# Side-chain preferences of a minibinder against a *Pseudonocardia* cupin

The target is a cupin domain-containing protein from *Pseudonocardia*, possibly a single domain of it: MIRTGLDEITVLATSSQTGGALFAMQIRMPPGGGPPVMHRHDPGEVYYVQSGEFTFYIGGADDPDRRRVTARAGDAVPLAGRTPHTVRNESSEDAVAFVVHAPGAPMEGFLRAVAALEGRPGIDEVLVVAERNGIELLGPIP

The starting design is a helical minibinder of 63 residues: SKEEFEEIVDEAIERLKKVKSKDAKNFRKMLENPKSREKFVDYFEDRKIKDLEDYASVFKALR

Structure prediction before any mutation:
Amino acid sequence: MIRTGLDEITVLATSSQTGGALFAMQIRMPPGGGPPVMHRHDPGEVYYVQSGEFTFYIGGADDPDRRRVTARAGDAVPLAGRTPHTVRNESSEDAVAFVVHAPGAPMEGFLRAVAALEGRPGIDEVLVVAERNGIELLGPIP
Amino acid sequence: SKEEFEEIVDEAIERLKKVKSKDAKNFRKMLENPKSREKFVDYFEDRKIKDLEDYASVFKALR
């Protein structure tokens, strides 16, 4: 189990276990969880919601198909690579999902690097790690 | 209070000026823009962010 902010991450399959193709995890996100920015990265991903409710913000500021999607148990939310997005728990209960990134290394690299930061890392330090692992910050959540 | 979160944002801006990173630059620009700054202050107030390191921790959830 890895903690990233408020979230608890259980690694279900490492990138090396899938020959680099996939990184799979379970995320438990408590109420108010999720990052405060729209972002993107090269890997695509799928959330399969197991319990609770996730809110997905999908699409860039100029995207006419920009949307806000609420997903609950049994829902699958696909995100193509380089799609601007963020995922939050805006409900009052824990939310749990199975999540896959493909290819696996960038997100696994980010998760393990931020988990390895000791003491109380600053925002500058976390964002350098994010950039090194291919995460681009784009703008505030619409 | 909201004033306290404004001070955390100001400190974040100063910290981010010291790093050569596109993500740091992009986020600093968001914090310097009055409209988007307000959204971040409101978000961090809702999250009861107490200092800059708590502020940093929410970015560990990027996915």
């Amino acid at each position: 189990m890895i903690r990233t902010g408020l979230d608890e991450i259980t690694v279900l399959a490492t990138s090396s276990q899938t020959g680099g193709a996939l990184f799979a995890m379970q995320i438990r996100m408590p109420p108010g969880g999720g990052p405060p920015v729209m972002h993107r990265h090269d890997p695509g991903e799928v959330y399969y919601v197991q319990s609770g409710e996730f809110t997905f913000y999908i699409g860039g500021a100029d995207d006419p198909d920009r949307r806000r999607v609420t997903a609950r148990a049994g829902d699958a939310v696909p995100l193509a690579g380089r799609t601007p997005h963020t995922v939050r728990n805006e409900s009052s209960e824990d939310a749990v999902a199975f999540v896959v990134h493909a290819p696996g290394a960038p997100m696994e690299g980010f998760l393990r690097a931020v988990a390895a930061l000791e003491g109380r890392p600053g925002i500058d330090e976390v964002l350098v790690v994010a950039e090194r692992n291919g995460i681009e910050l784009l703008g505030p959540i619409p | 209070s909201k004033e306290e979160f404004e001070e955390i944002v100001d400190e974040a801006i100063e910290r981010l000026k010291k790093v050569k990173s596109k993500d740091a630059k992009n986020f600093r620009k968001m914090l310097e823009n009055p409209k988007s700054r307000e959204k971040f202050v409101d978000y961090f107030e809702d999250r009861k962010i107490k200092d800059l390191e708590d502020y940093a921790s929410v970015f560990k959830a990027l996915r």

The site includes the target's P35–V37 loop, the helix bearing I123, D124 and L127, and the I135–I141 stretch. The binder's last two residues reach into a pocket lined by target D7, H39, H41 and F110.

All structures and binding effects described here, however plausible, are only computed predictions. Each mutant is built from and compared with the working design, the most favorable sequence up to that point. Replacements always refer to the binder.

## The target helix and neighboring loops

The first mutant combines R15L and V19I. R15 forms a salt bridge with target D124, and V19 rests against D124 and V128. The pair is predicted to be severely damaging. No reliable complex emerges, perhaps because a hydrophobic leucine and a larger isoleucine sit poorly beside the aspartate.

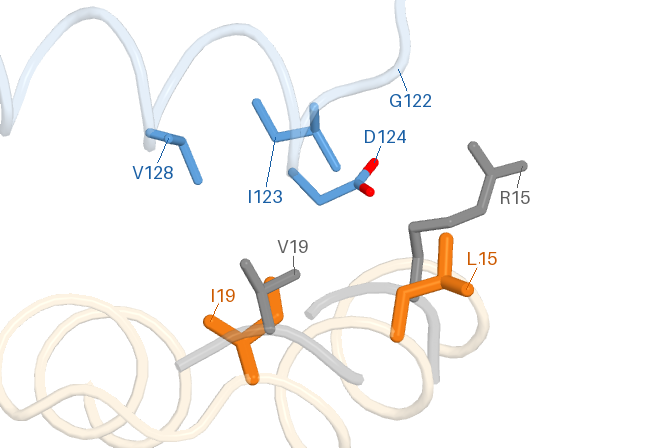
R15L and V19I overlaid on the earlier pose near target D124 and V128, with old side chains gray, new ones orange and target residues blue. Throughout, dashed lines are the polar contacts of just the one model drawn; the discussion ignores those that don't recur across predictions.

Next come N26K and K60M. N26 hydrogen-bonds to the backbone of target L137, while K60 lies against target T4, V114 and V126. This mutant outperforms in silico and becomes the working design. K26 only grazes the target, whereas M60 meets T4, G5, P121 and V126. Methionine plausibly fills this largely nonpolar patch without burying a charge.

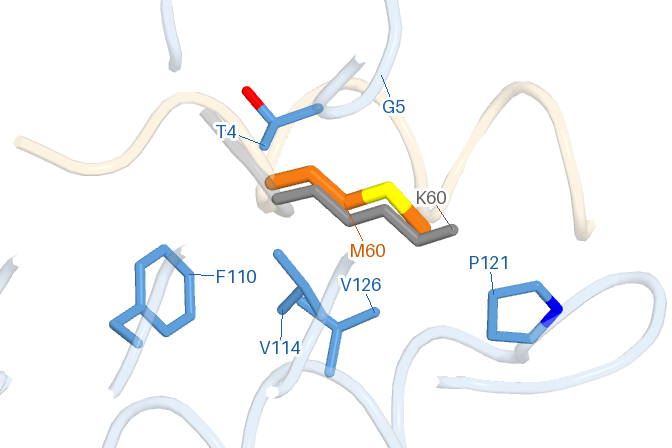
K60M among target T4, V114, P121 and V126.

E53D and F59N alter a contact with target R120 and an aromatic ring set against target V37, I123 and L127. The mutant is predicted to bind more weakly. D53 scarcely reaches R120, and N59 instead hydrogen-bonds to the target backbone at L6, G32 and G34. These bonds probably cannot repay the lost hydrophobic burial.

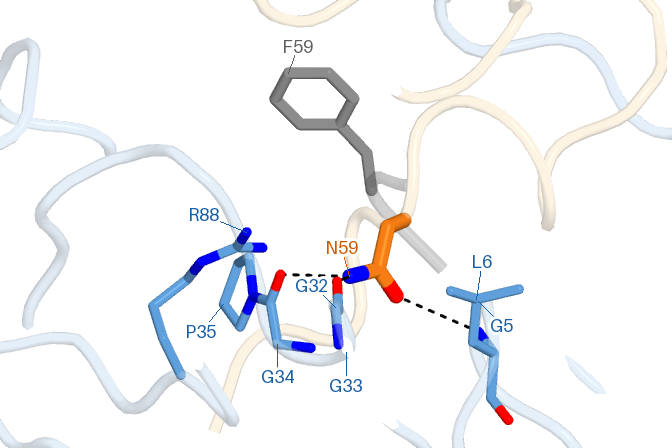
F59N near target L6, G32 and G34, with the old binder overlaid on the new pose.

Another mutant carries K26L, A56Y, M60S and L62W. K26 is marginal, A56 touches target G122 and I123, M60 occupies its patch, and L62 nestles among target P35, H39, F110, I135 and L137. The set is predicted to be highly damaging. The model finds no dependable arrangement; crowding by tyrosine and tryptophan is one possible cause.

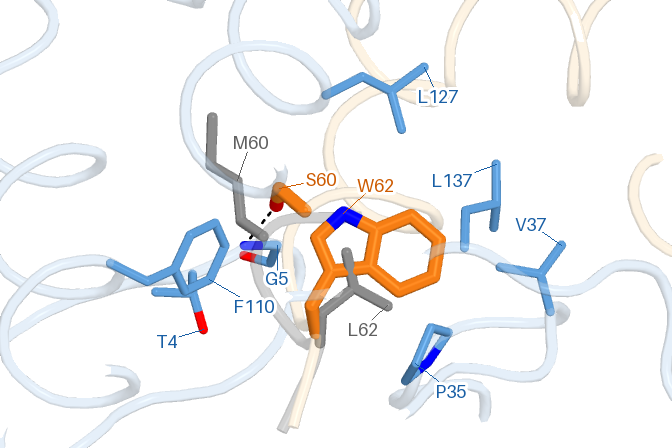
L62W and M60S near target T4, P35, F110 and L137.

F59V and L62M change those same two buried residues, the phenylalanine beside target V37 and the leucine beside target F110, while keeping both nonpolar. The mutant underperforms in silico. V59 retains only I123 and M62 loses P35, suggesting that shape matters as well as hydrophobicity.

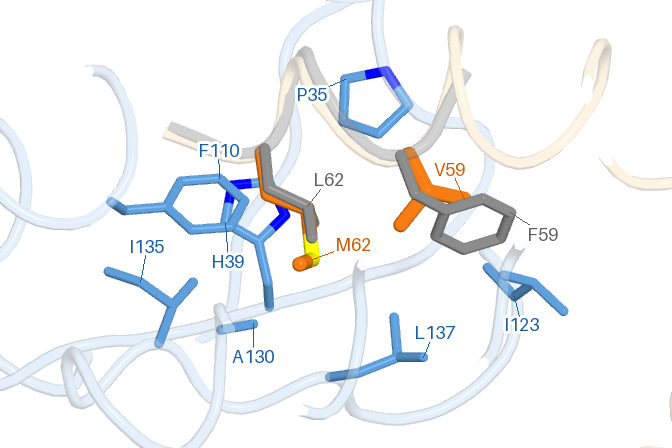
L62M and F59V with target P35, F110, I123 and L137.

R15E reverses the charge that pairs with target D124, and V58A trims a contact with target P35. Together they are predicted to be advantageous, and both are carried forward. E15 hydrogen-bonds to the backbone of target I123, despite the like charge of D124, and A58 only skims the loop. The contacts do not clearly explain the gain, but the salt bridge appears dispensable.

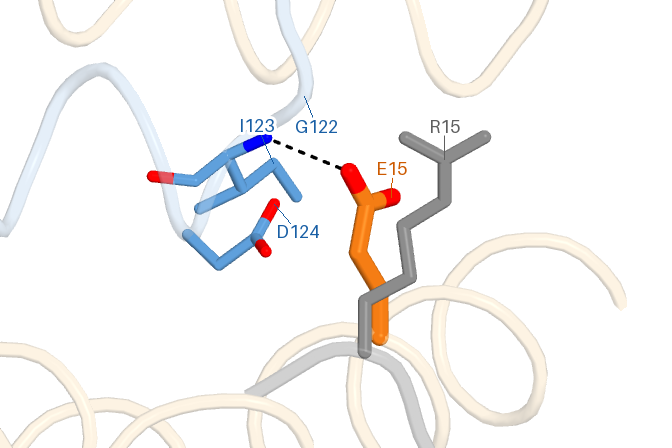
R15E beside target G122, I123 and D124.

## The hydrophobic center and its rim

D23N, A24P, F27L and Y55F arrive together. D23 bonds to the target L137 backbone but sits near acidic E131. A24 brushes target L127, F27 contacts V37 and L127, and Y55 covers P36 and I123. The mutant is predicted to bind more tightly and becomes the working design. N23 hydrogen-bonds to the target backbone at L127, I135 and L137, P24 and L27 both meet L127, and F55 keeps the tyrosine's partners. E15 loses its backbone bond. A neutral amide, able to donate hydrogen bonds, may suit this rim, although no replacement can be credited alone.

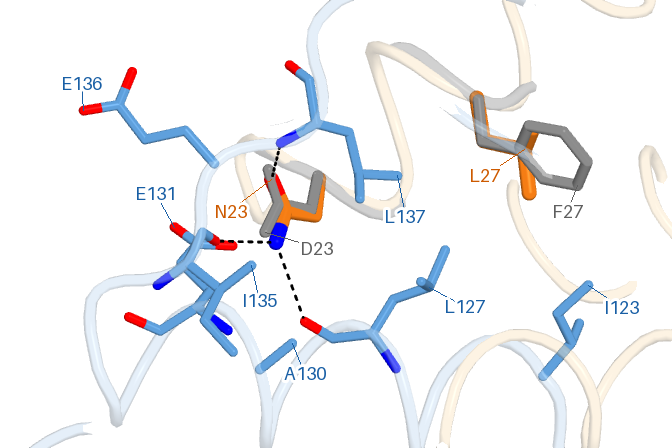
D23N and F27L with target I123, L127, E131 and L137.

A12P, L52R, F55L and F59M all involve target I123, which A12 grazes and the other three contact directly. The mutant underperforms badly in silico. R52 nearly leaves I123, L55 loses target P36, and M59 loses I123. Thinner hydrophobic cover is a likely cause, and proline may also disturb the binder's first helix.

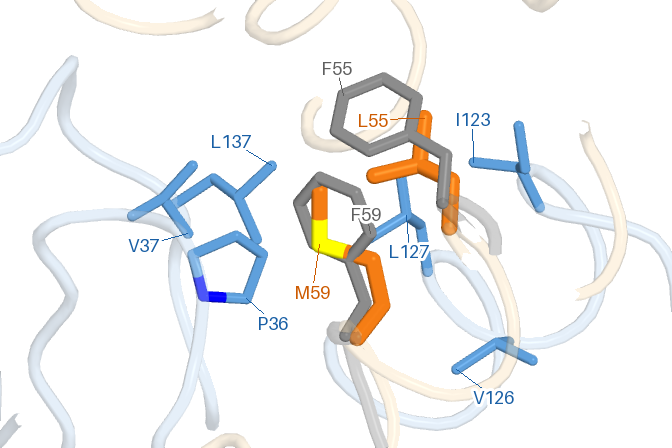
F59M and F55L near target P36, V37, I123 and L127.

With L16I and F59V, two residues touching target I123 become beta-branched; F59 also spans P36, V37 and L127. Weaker binding is predicted. I16 shifts to target D124, and V59 reaches only I123 and V126. Valine seems too short to bridge the target's loop and helix.

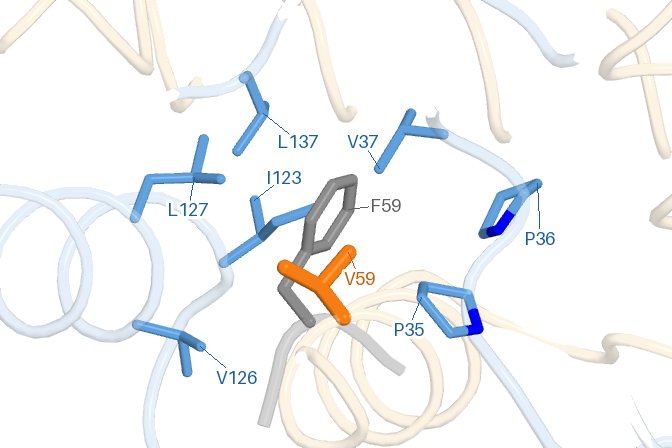
F59V between target P36, V37, I123 and V126.

The next set is E15L, F55A, M60F and L62H. E15 neighbors target D124, F55 covers P36 and I123, and M60 and L62 fill their nonpolar sites. The predicted effect is severely damaging, leaving no trustworthy complex to inspect. Removing one ring while placing polar histidine beside target F110 could account for it.

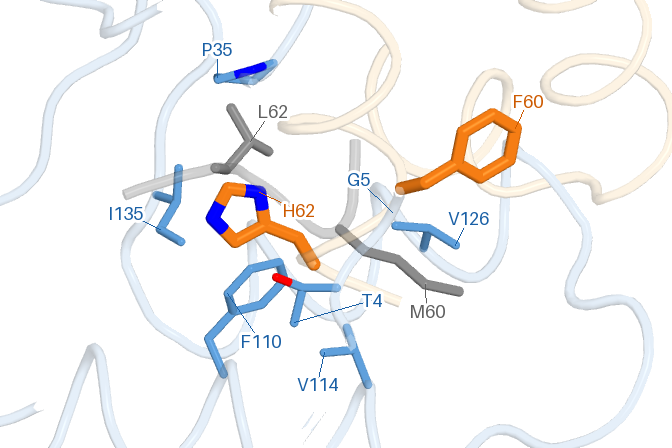
M60F and L62H overlaid on the earlier pose near target T4, F110 and V126.

N23D and K26M replace two residues that now hydrogen-bond to the target L137 backbone. They are predicted to be tolerated, with no clear change, and are not retained. D23 keeps that bond but again faces the charge of target E131, while M26 rests on L137. Either asparagine contributes little or methionine offsets its loss.

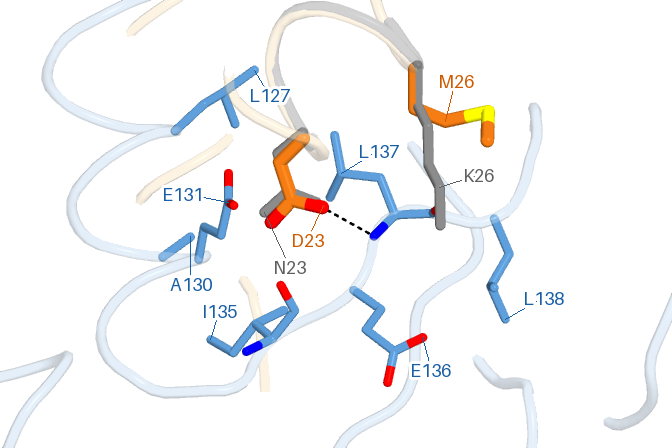
N23D and K26M near target E131, E136 and L137.

## The pocket and the proline-rich loop

V19T alters a contact with target D124, and R63N removes the terminal arginine, which forms a salt bridge with target D7 and a hydrogen bond with T4. The mutant performs about equally in silico, so the working design stands. T19 hydrogen-bonds to D124, and N63 to target H39 and the V87 backbone. Residue 63 keeps its backbone bonds to target H39, H41 and H85, which, with the new bonds, may compensate for the salt bridge.

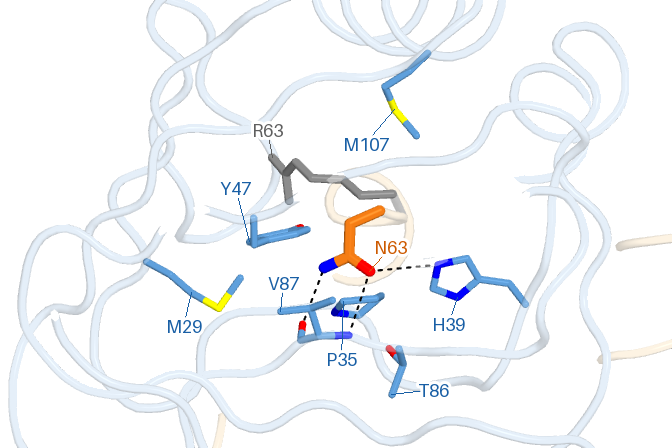
R63N near target P35, H39 and V87.

P24V and F40I exchange a proline against target L127 and a ring against target V37 and P140. The pair is predicted to be damaging. V24 keeps L127 and adds D124, but I40 loses V37 and hardly reaches P140, making the missing ring the likelier cause.

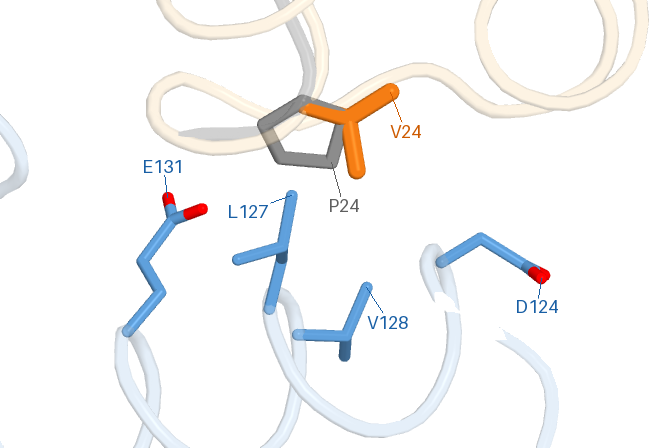
P24V beside target D124 and L127.

Y43H and L52F follow. Y43 hydrogen-bonds to the target G34 backbone and lies along P35, P36 and R88; L52 touches target I123. The mutant is predicted to bind far more weakly. F52 preserves its contact, whereas H43 bonds to R88 and gives up G34 and both prolines. Tyrosine's reach and hydroxyl may be what secures this loop.

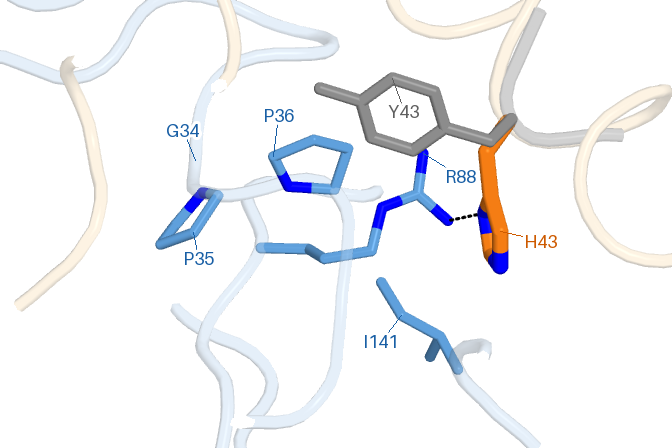
Y43H near target G34, P35, P36 and R88.

E15D, L16E, R47Q and A61D affect residues beside target D124, I123, L6 and the G34–P35 segment, respectively. This combination underperforms drastically in silico, and its placement is uncertain. The new carboxylates at 16 and 61 would probably shed water against surfaces offering no countercharge.

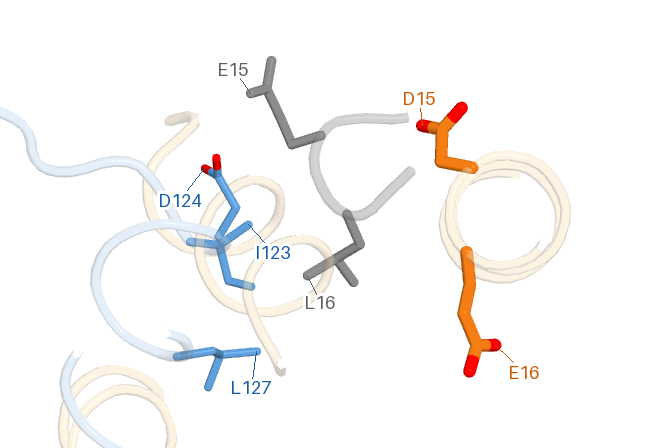
L16E and E15D overlaid on the earlier pose near target I123 and D124.

Y43W, A56Q, S57P and L62K change residues at the target's G34–P36 loop, I123, G5 (faintly) and F110 pocket, respectively. They are predicted to be highly damaging, and no convincing complex forms. A buried lysine, a proline within a helix and extra bulk are all plausible causes.

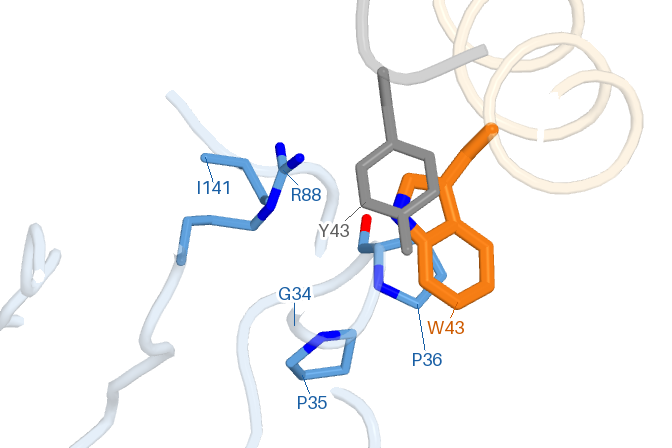
Y43W overlaid on the earlier pose near target G34, P36 and R88.

M60F and R63W put aromatic rings in place of the methionine against target V114 and V126 and the arginine paired with target D7. Binding is predicted to weaken. F60 keeps the methionine's partners, and W63 hydrogen-bonds to D7 and meets target F110 and L111. Binder L52, F55 and A58 lose contacts, so the added bulk may displace their helix.

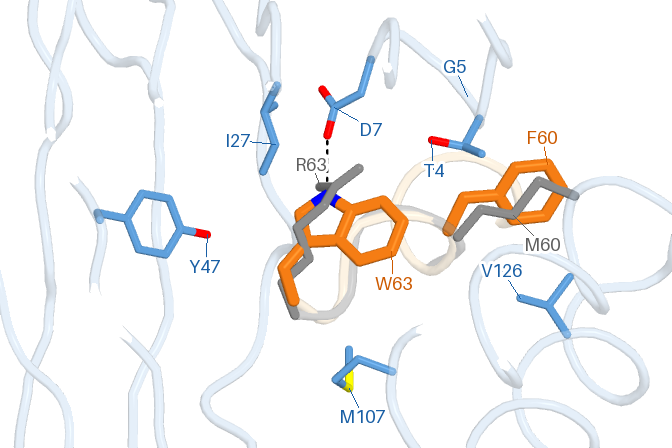
R63W and M60F near target T4, D7, I27 and V126.

## What the target asks of a binder

The best design overall is the seventh mutant, which carries R15E, D23N, A24P, N26K, F27L, Y55F, V58A and K60M. Its interface is modelled with confidence, and it greatly outperforms the starting design in silico.

Its sequence is: SKEEFEEIVDEAIEELKKVKSKNPKKLRKMLENPKSREKFVDYFEDRKIKDLEDFASAFMALR

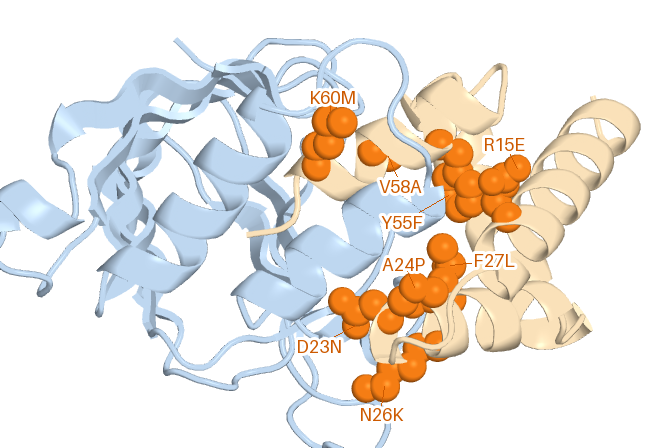
The final complex, with the target pale blue, the binder pale orange and side chains that differ from the start as orange spheres.

Because every mutant combines replacements, preferences at single positions remain inferences. The predictions favor a hydrophobic center: binder F55 and F59 bridging target P36 and I123, F40 against target V37 and P140, and L16, P24 and L27 along the target helix. They also favor flexible, nonpolar M60 against target V114 and V126, leucine at 62 beside target F110, and Y43 bonded to the target G34 backbone.

The polar positions appear more forgiving. Binder position 23 accepts asparagine or aspartate facing the target L137 backbone, and position 63 accepts arginine or asparagine, with its own backbone bonded to the target's histidines. Neither starting salt bridge, to target D124 or D7, seems essential.

The predictions disfavor shrinking the central aromatic rings, introducing charge at binder positions 16, 52, 61 or 62, and adding bulky rings at 56, 60, 62 or 63.